# Minibinder variants against a Clostridium periplasmic immunogenic protein

The target is a periplasmic immunogenic protein from Clostridium, or possibly one domain of it.

Target sequence: MYNYRYPIDNFDLKKPGNILKVMGEGVVNVKPDIAQVVIGVITENVKLKESQNENTRIVNGIILSLNNMGIKSNDIQTTNYTVRIKNDYVDGKEIFRGYEVSNYLKISVVDIDSVGEVIDVSVDKGANFIDKINFVISDTTKYYNQALKLAIEDAQNKAIIMSSKLKAKVNILPLKIVEKTHISNEFSPSLALKTLNSTPIEAGETSIQALIEAVFVYI

Starting binder sequence: RKFYFSINGKRYELTGDLEDIREVVKEAIRQIFNLRDLKVALRFIKRAVGEKVHEAALREAIEERQ

Folding the sequences together gives this model.
């Protein structure tokens, strides 16, 4: 567009807010420091009481063994206790087979490298169920604050680049900052696998992102 | 003694049959992209079914992944 109507363009008043509005992004990649593993004991018996009693004995033995290896009781949480009737179908008839008792423990392992030993000890003591484990970050606030600093720096760099192209000077102290982040600890494992075609990668890092919108004044 | 493995709410019985264990290992590789998680899952499967079946199932599942 090569022109305005020339009288209108001549009346374009300079506002005191010659402004640049930019988005800044900061990302910090952090390795988790806690593993949360779910292990369990599943027992079966034709008598419910016997199935429950054996289950409790095995679970208590597991907890004691984990305590002895240094896992604190408040890092072991019973999360699921269910009783299910087990039936078979023989020639279209339902045949009672007993009661299945499931009792699951969620174990928070601060020394992630010992997770394998935790599993071995648990299985030695009678655990016969495992669920997929989660790796978590114990203190996300620290890393979010780091990401927030990076987001502000990113916005400032953008403002400098833009004002330089305009042959203008920018005040790097923003007039306004708005935190736009929707915080998520989710990891995208499919993207990590795509990067390494024939070699598995350790996809245990969590990306912590901060997003800000900043308004800068230029002259 | 029966052993069970769960991924995303689905429970699998580890029978010791190579065909069944190969399918469980293949599913674990497909659904577990974190190497630490995968190592832990495979460690449990190995304890449940023994070294021979575990190693054979793992080798076959890795070859199919290519």
């Amino acid at each position: 567009m090569y022109n305005y109507r020339y009288p209108i363009d001549n009346f374009d008043l300079k506002k005191p807010g010659n402004i640049l509005k930019v988005m800044g992004e900061g990302v910090v990649n952090v390795k988790p420091d806690i593993a949360q593993v779910v292990i369990g004991v599943i027992t079966e018996n034709v008598k419910l009481k016997e199935s429950q009693n054996e289950n409790t004995r095995i679970v208590n033995g597991i907890i004691l063994s984990l305590n002895n290896m240094g896992i604190k009781s408040n890092d072991i949480q019973t999360t699921n206790y269910t009783v299910r009737i087990k039936n078979d179908y023989v020639d279209g008839k339902e045949i009672f087979r007993g009661y299945e008792v499931s009792n699951y423990l969620k174990i928070s392992v601060v020394d992630i490298d010992s997770v394998g030993e935790v599993i071995d000890v648990s299985v030695d003591k009678g655990a016969n169920f495992i669920d997929k484990i989660n790796f978590v970050i114990s203190d996300t606030t620290k890393y979010y604050n780091q990401a927030l600093k990076l987001a502000i720096e990113d916005a400032q760099n953008k403002a400098i680049i833009m004002s330089s192209k305009l042959k203008a000077k920018v005040n790097i102290l923003p007039l306004k900052i708005v935190e736009k982040t929707h915080i998520s600890n989710e990891f995208s494992p499919s993207l990590a696998l795509k990067t390494l075609n024939s070699t598995p990668i350790e996809a245990g890092e969590t990306s912590i992102q901060a997003l800000i919108e900043a308004v800068f004044v230029y002259i | 003694r029966k052993f069970y493995f769960s991924i995303n709410g689905k429970r699998y019985e580890l029978t010791g049959d190579l065909e069944d264990i190969r399918e469980v290992v293949k599913e674990a590789i497909r659904q577990i992209f974190n190497l630490r998680d995968l190592k832990v899952a495979l460690r449990f499967i190995k304890r449940a079914v023994g070294e021979k079946v575990h190693e054979a199932a793992l080798r076959e599942a890795i070859e199919e992944r290519q």

Every structure and every change in binding described here comes from prediction, not measurement.

## A to M at position 41

Problem: Binder A41, in the second helix, makes no lasting contact with the target. What happens when it becomes M?

Solution: The variant outperforms the starting design in silico and becomes the baseline. M41 reaches I130 on a target strand, so the longer side chain probably buries hydrophobic surface that A leaves uncovered.

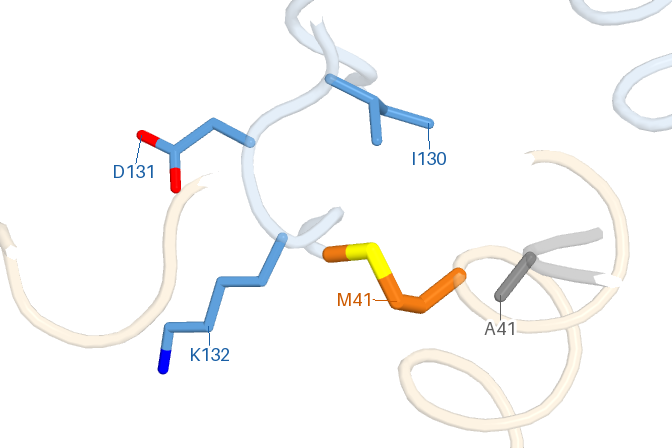
A to M at position 41, with the old side chain gray, the new one orange, and target I130, D131 and K132 blue. Here and below, any dashes link polar atoms that lie close in one sampled model; a bond that most other predictions lack is treated as absent in the text.

## S to N at position 6

Problem: Binder S6, in the first strand, lies against target F129 and D131 and forms backbone hydrogen bonds with I130 and K132. How does N compare?

Solution: It is a poorer predicted binder, so S6 stays. N6 keeps most contacts and hydrogen bonds to target D131, but loses the backbone bond to K132. A larger side chain may fit less easily where the strands pair.

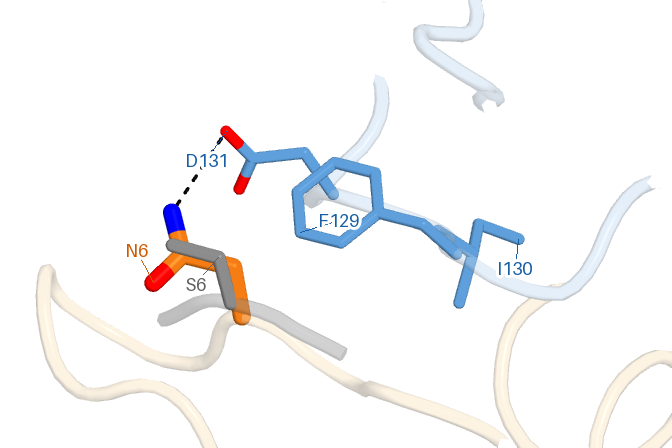
S to N at position 6, beside target F129, I130 and D131.

## Y to V at position 4

Problem: In the same strand, binder Y4 touches target I42, N128 and F129, and its backbone pairs with N128 and I130. What does V do here?

Solution: The variant comes out behind in the prediction and is set aside. V4 preserves the pairing but no longer rests on target N128, and binder R11 slips off target I42 and F129. Although binder K2 gains salt bridges, they apparently cannot replace the packing that the broad ring supports.

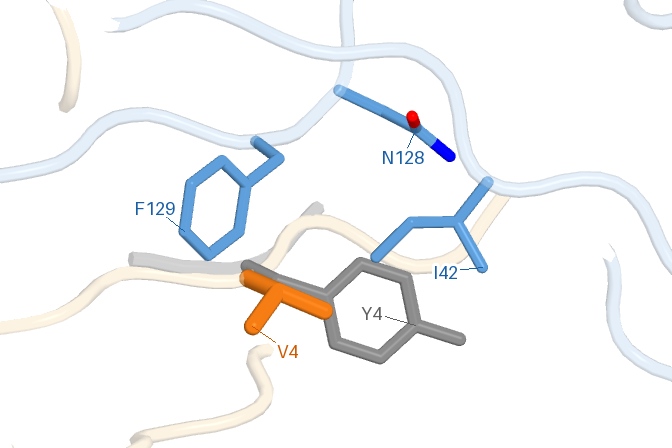
Y to V at position 4, with target I42, N128 and F129.

## D to A at position 37

Problem: Binder D37, in the second helix, sits against target I133. What follows from a mutation to A?

Solution: This variant is predicted to bind more tightly, and A37 joins M41 in the baseline. A37 contacts target F135, while binder K2 gains a salt bridge to target E44. A methyl group likely suits this hydrophobic patch better than a carboxylate, which is costly to remove from water.

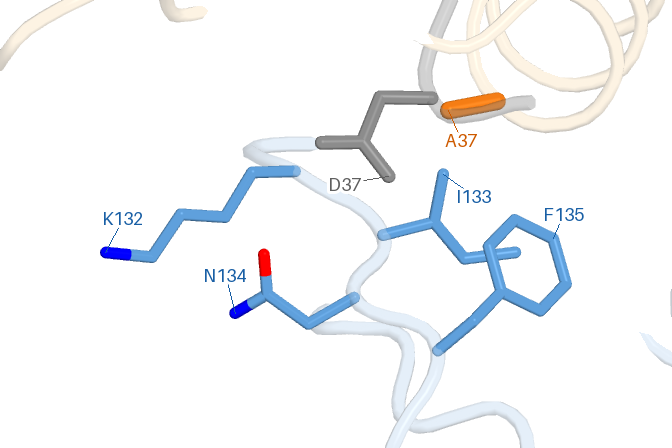
D to A at position 37, near target K132, I133, N134 and F135.

## N to D at position 34

Problem: Binder N34, in a loop, leans on target F135. Does switching it to the negatively charged D matter?

Solution: Predicted binding is about the same, and the baseline keeps N34. D34 only grazes target F135, while binder R36 picks up contacts with target P32 and G204. These shifts may offset each other.

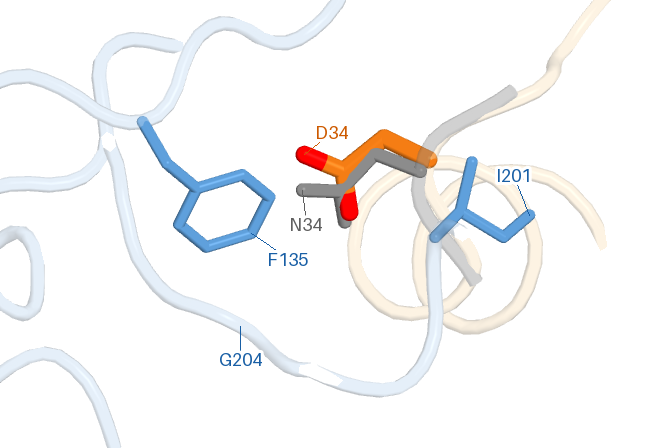
N to D at position 34, with target F135, I201 and G204.

## F to S at position 3

Problem: Just before the first strand, binder F3 covers target V123 and N128. How does the small, polar S fare?

Solution: It comes out level in the prediction and is not carried forward. S3 still touches target N128 but leaves V123, and binder R1 moves its hydrogen bond from the backbone of target V123 to that of G126. The ring seems to contribute little.

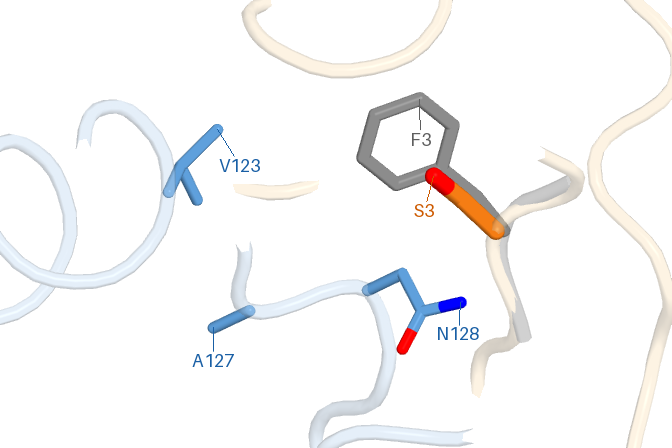
F to S at position 3, beside target V123, A127 and N128.

## R to E at position 43

Problem: Binder R43, in the second helix, faces a target helix, touching G116 and forming a salt bridge with D120. What is the effect of E?

Solution: The variant is predicted to bind more weakly, so R43 remains. E43 finds no stable partner, and binder V40 and F44 both lose contact with target I119. Repulsion from the acidic surface around target D120 is a likely cause.

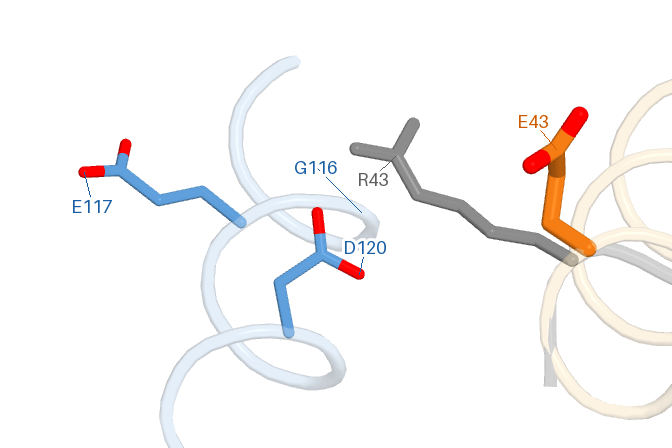
R to E at position 43, opposite target G116, E117 and D120.

## S to E at position 6

Problem: In the current baseline, binder S6 touches target F129 and D131, hydrogen bonds to D131, and pairs with the I130 backbone. What if it becomes E?

Solution: The variant underperforms in silico, and S6 is retained. E6 keeps the backbone pairing, but loses the hydrogen bond to target D131 and puts a like charge beside it. Since neutral N also falls behind, both size and repulsion may count.

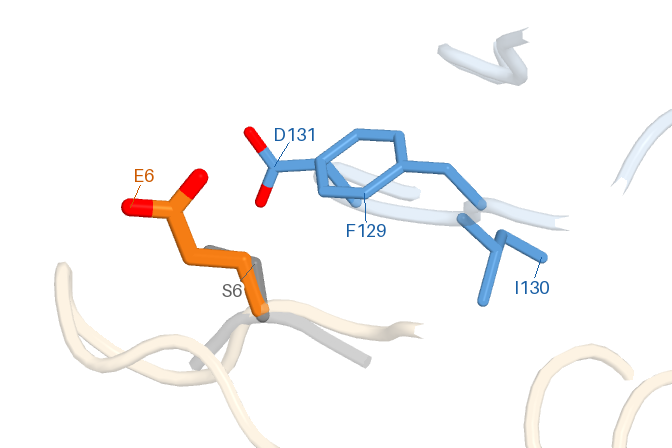
S to E at position 6, with target F129, I130 and D131.

## L to R at position 35

Problem: Binder L35, at the start of the second helix, has no persistent target contact. Does R change the picture?

Solution: The two perform alike in silico, and L35 stays. R35 also lacks a lasting partner, which probably explains the tolerance despite some shifts in packing elsewhere.

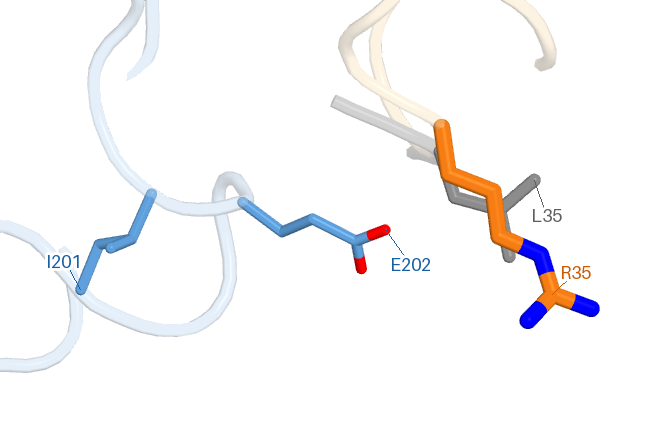
L to R at position 35, with target I201 and E202.

## F to R at position 44

Problem: From the second helix, binder F44 contacts I119 and V123 on the target helix and N128, F129 and I130 on the target strand. How does R perform here?

Solution: It is a far poorer predicted binder, and F44 is kept. The variant has no reliably modelled binding position, so its contacts cannot be read. Most likely, a charged group cannot replace an aromatic ring in this largely hydrophobic groove.

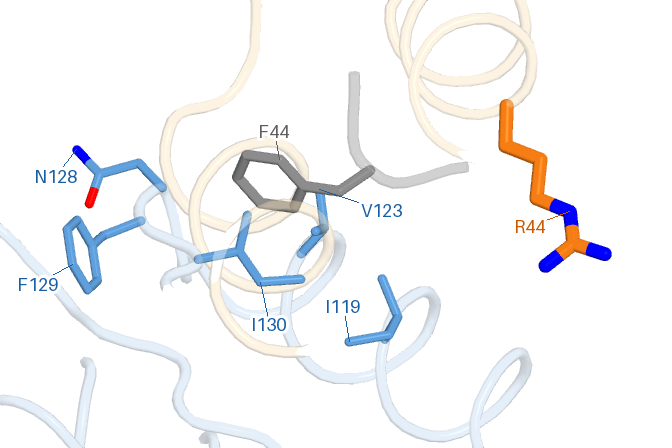
F to R at position 44, with the variant overlaid on the baseline's pose, among target I119, V123, N128, F129 and I130.

## F to A at position 5

Problem: Binder F5, in the first strand, rests on target I130. What comes of replacing it with A?

Solution: The variant comes out far ahead in the prediction, and the baseline now carries A5, A37 and M41. A5 scarcely reaches target I130, and a few contacts elsewhere are lost. However, binder A37, V40 and R47 gain contacts with target I133, V115 and V123, respectively. Removing the ring may let the second helix settle against the target, though the contacts alone do not explain so large an effect.

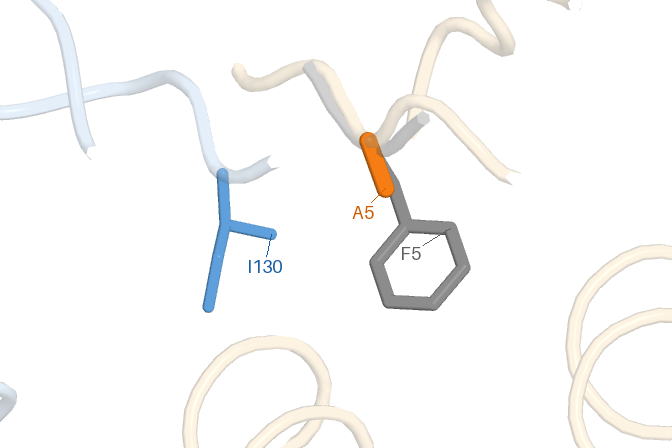
F to A at position 5, beside target I130.

## I to M at position 32

Problem: Binder I32 lies in a loop and does not steadily engage the target in this baseline. What does the more flexible M do?

Solution: Predicted binding is essentially unchanged, so I32 remains. M32 just brushes target I133, probably too lightly to matter.

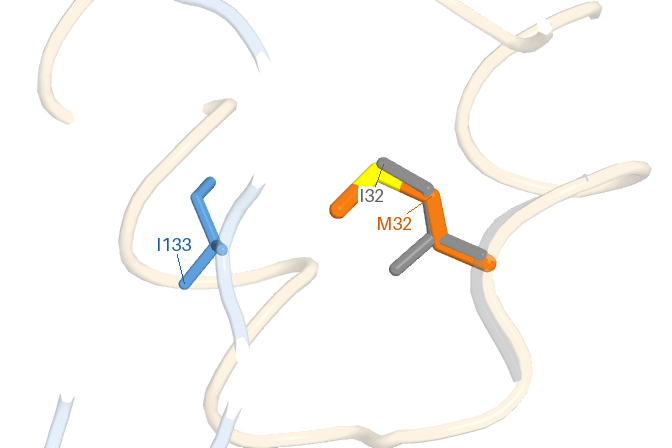
I to M at position 32, near target I133.

## R to Q at position 1

Problem: At the binder's N terminus, R1 touches target G126 and hydrogen bonds to the backbones of V123 and A127. How does neutral Q compare?

Solution: It matches the baseline in silico and is not adopted. Q1 instead hydrogen bonds to the backbone of target G126 and lies against N128, suggesting an adaptable chain end.

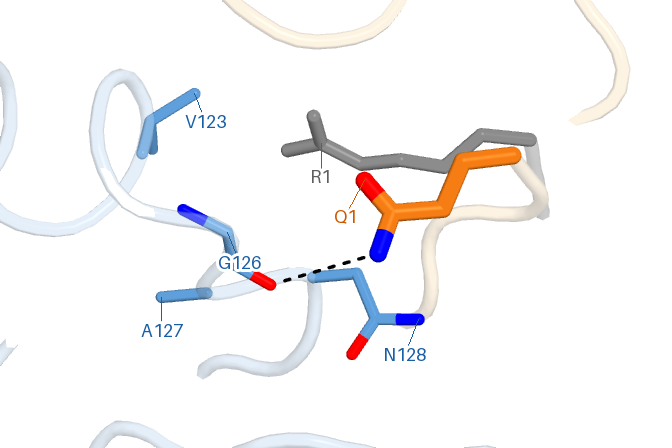
R to Q at position 1, with target V123, G126, A127 and N128.

## R to Y at position 43

Problem: Binder R43 now touches target G116, hydrogen bonds to its backbone, and forms a salt bridge with D120. What happens with Y?

Solution: The variant is predicted to bind about as tightly, and R43 stays. Y43 lies against target I119 and D120 and hydrogen bonds to D120, while binder F44 and R47 lose packing on those residues. Taken with the result for E, this suggests that a neutral hydrogen bond donor can serve here, whereas an acid is disfavored.

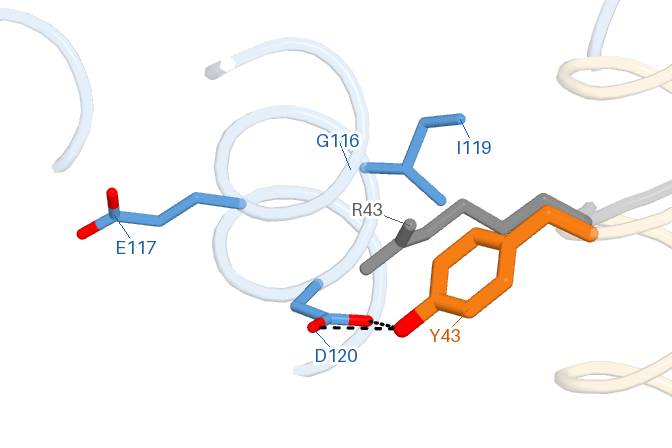
R to Y at position 43, opposite target G116, E117, I119 and D120.

## R to Q at position 36

Problem: Early in the second helix, binder R36 contacts target I112 and F135 and forms a salt bridge with D113. What is the effect of Q?

Solution: The prediction shows no clear difference, and the baseline keeps R36. Q36 retains only the contact with target F135. The salt bridge may add little because water competes for both charges.

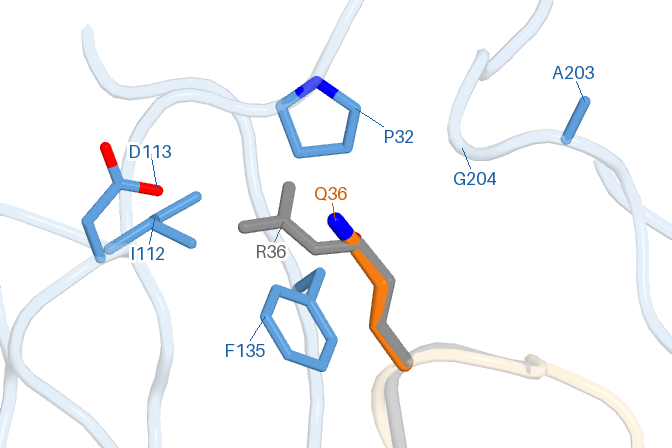
R to Q at position 36, with target P32, I112, D113, F135, A203 and G204.

## I to L at position 62

Problem: Binder I62, in the third helix, has no consistent contact with the target. Does its isomer L behave differently?

Solution: It is a comparable predicted binder, so I62 is retained. L62 only skims target L196, and the position appears peripheral to the interface.

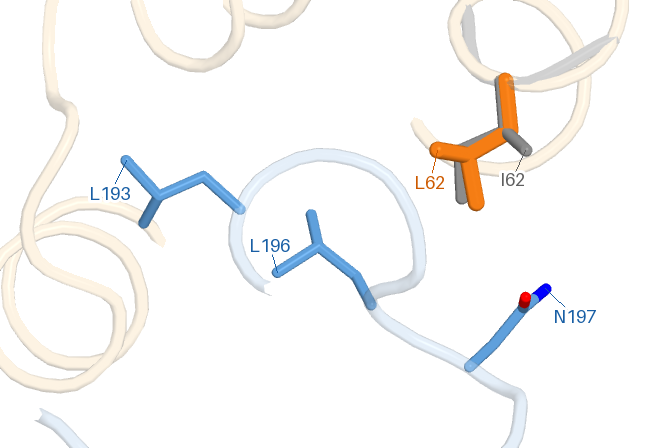
I to L at position 62, with target L193, L196 and N197.

## R to E at position 1

Problem: Binder R1 still sits against target G126 and hydrogen bonds to the V123 and A127 backbones. What does reversing its charge with E do?

Solution: The variant comes out even in the prediction, leaving the baseline as it is. E1 makes no lasting target contact, while binder L35 gains one with target I201. As Q is also tolerated, the hydrogen bonds of binder R1 seem dispensable.

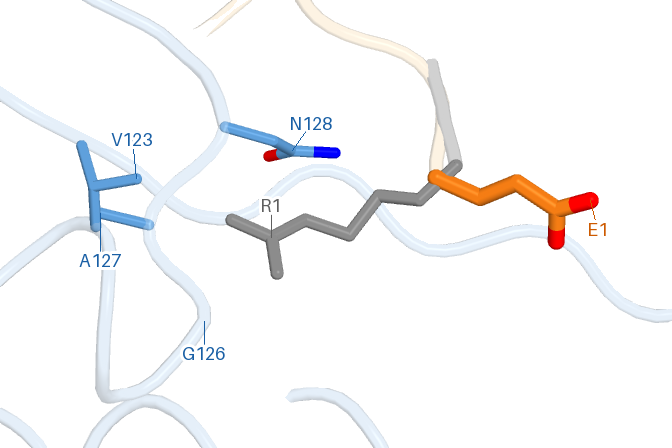
R to E at position 1, near target V123, G126, A127 and N128.

## What the predictions favor for this target

The best design combines F to A at position 5, D to A at position 37 and A to M at position 41. It is predicted to bind far more tightly than the starting design, with a confidently modelled interface.

Final binder sequence: RKFYASINGKRYELTGDLEDIREVVKEAIRQIFNLRALKVMLRFIKRAVGEKVHEAALREAIEERQ

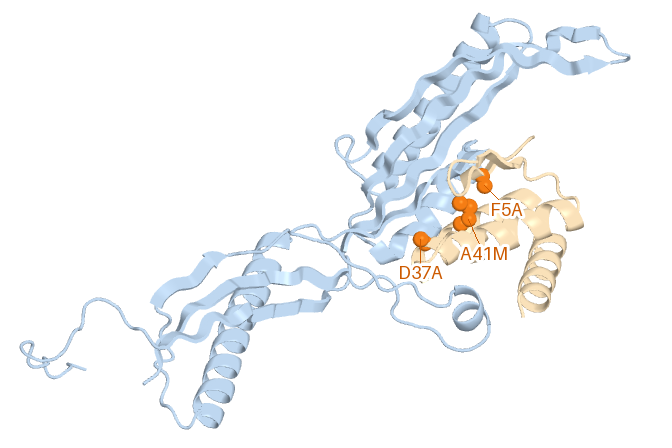
The final complex, with the target pale blue, the binder pale orange, and side chains that differ from the start as orange spheres.

The predictions favor a hydrophobic face on the binder's second helix, set between a target helix and strand. Aromatic F44 appears to anchor it against target I119, V123 and I130. Binder V40 adds nonpolar packing, long M41 reaches target I130 and I133, and small A37 fits against target I133 and F135. Charged residues are best avoided at binder positions 37 and 44.

Alongside, the binder's first strand pairs with the backbone of target N128 and I130. The preferred side chains are a broad Y at position 4, a small A at position 5, and a compact, polar S at position 6. A bulky F at position 5 is disfavored even though it touches the target, as are V at position 4 and N or E at position 6.

At the acidic edge, binder R43 and R47 meet target D120 and D124. Position 43 accepts R or Y, both able to donate a hydrogen bond, while binder positions 1, 3, 32, 34, 35, 36 and 62 tolerate the mutations tried. Overall, the predictions favor a binder that fills the hydrophobic groove, leaves the paired strand uncrowded, and keeps negative charge away from target D120 and D131.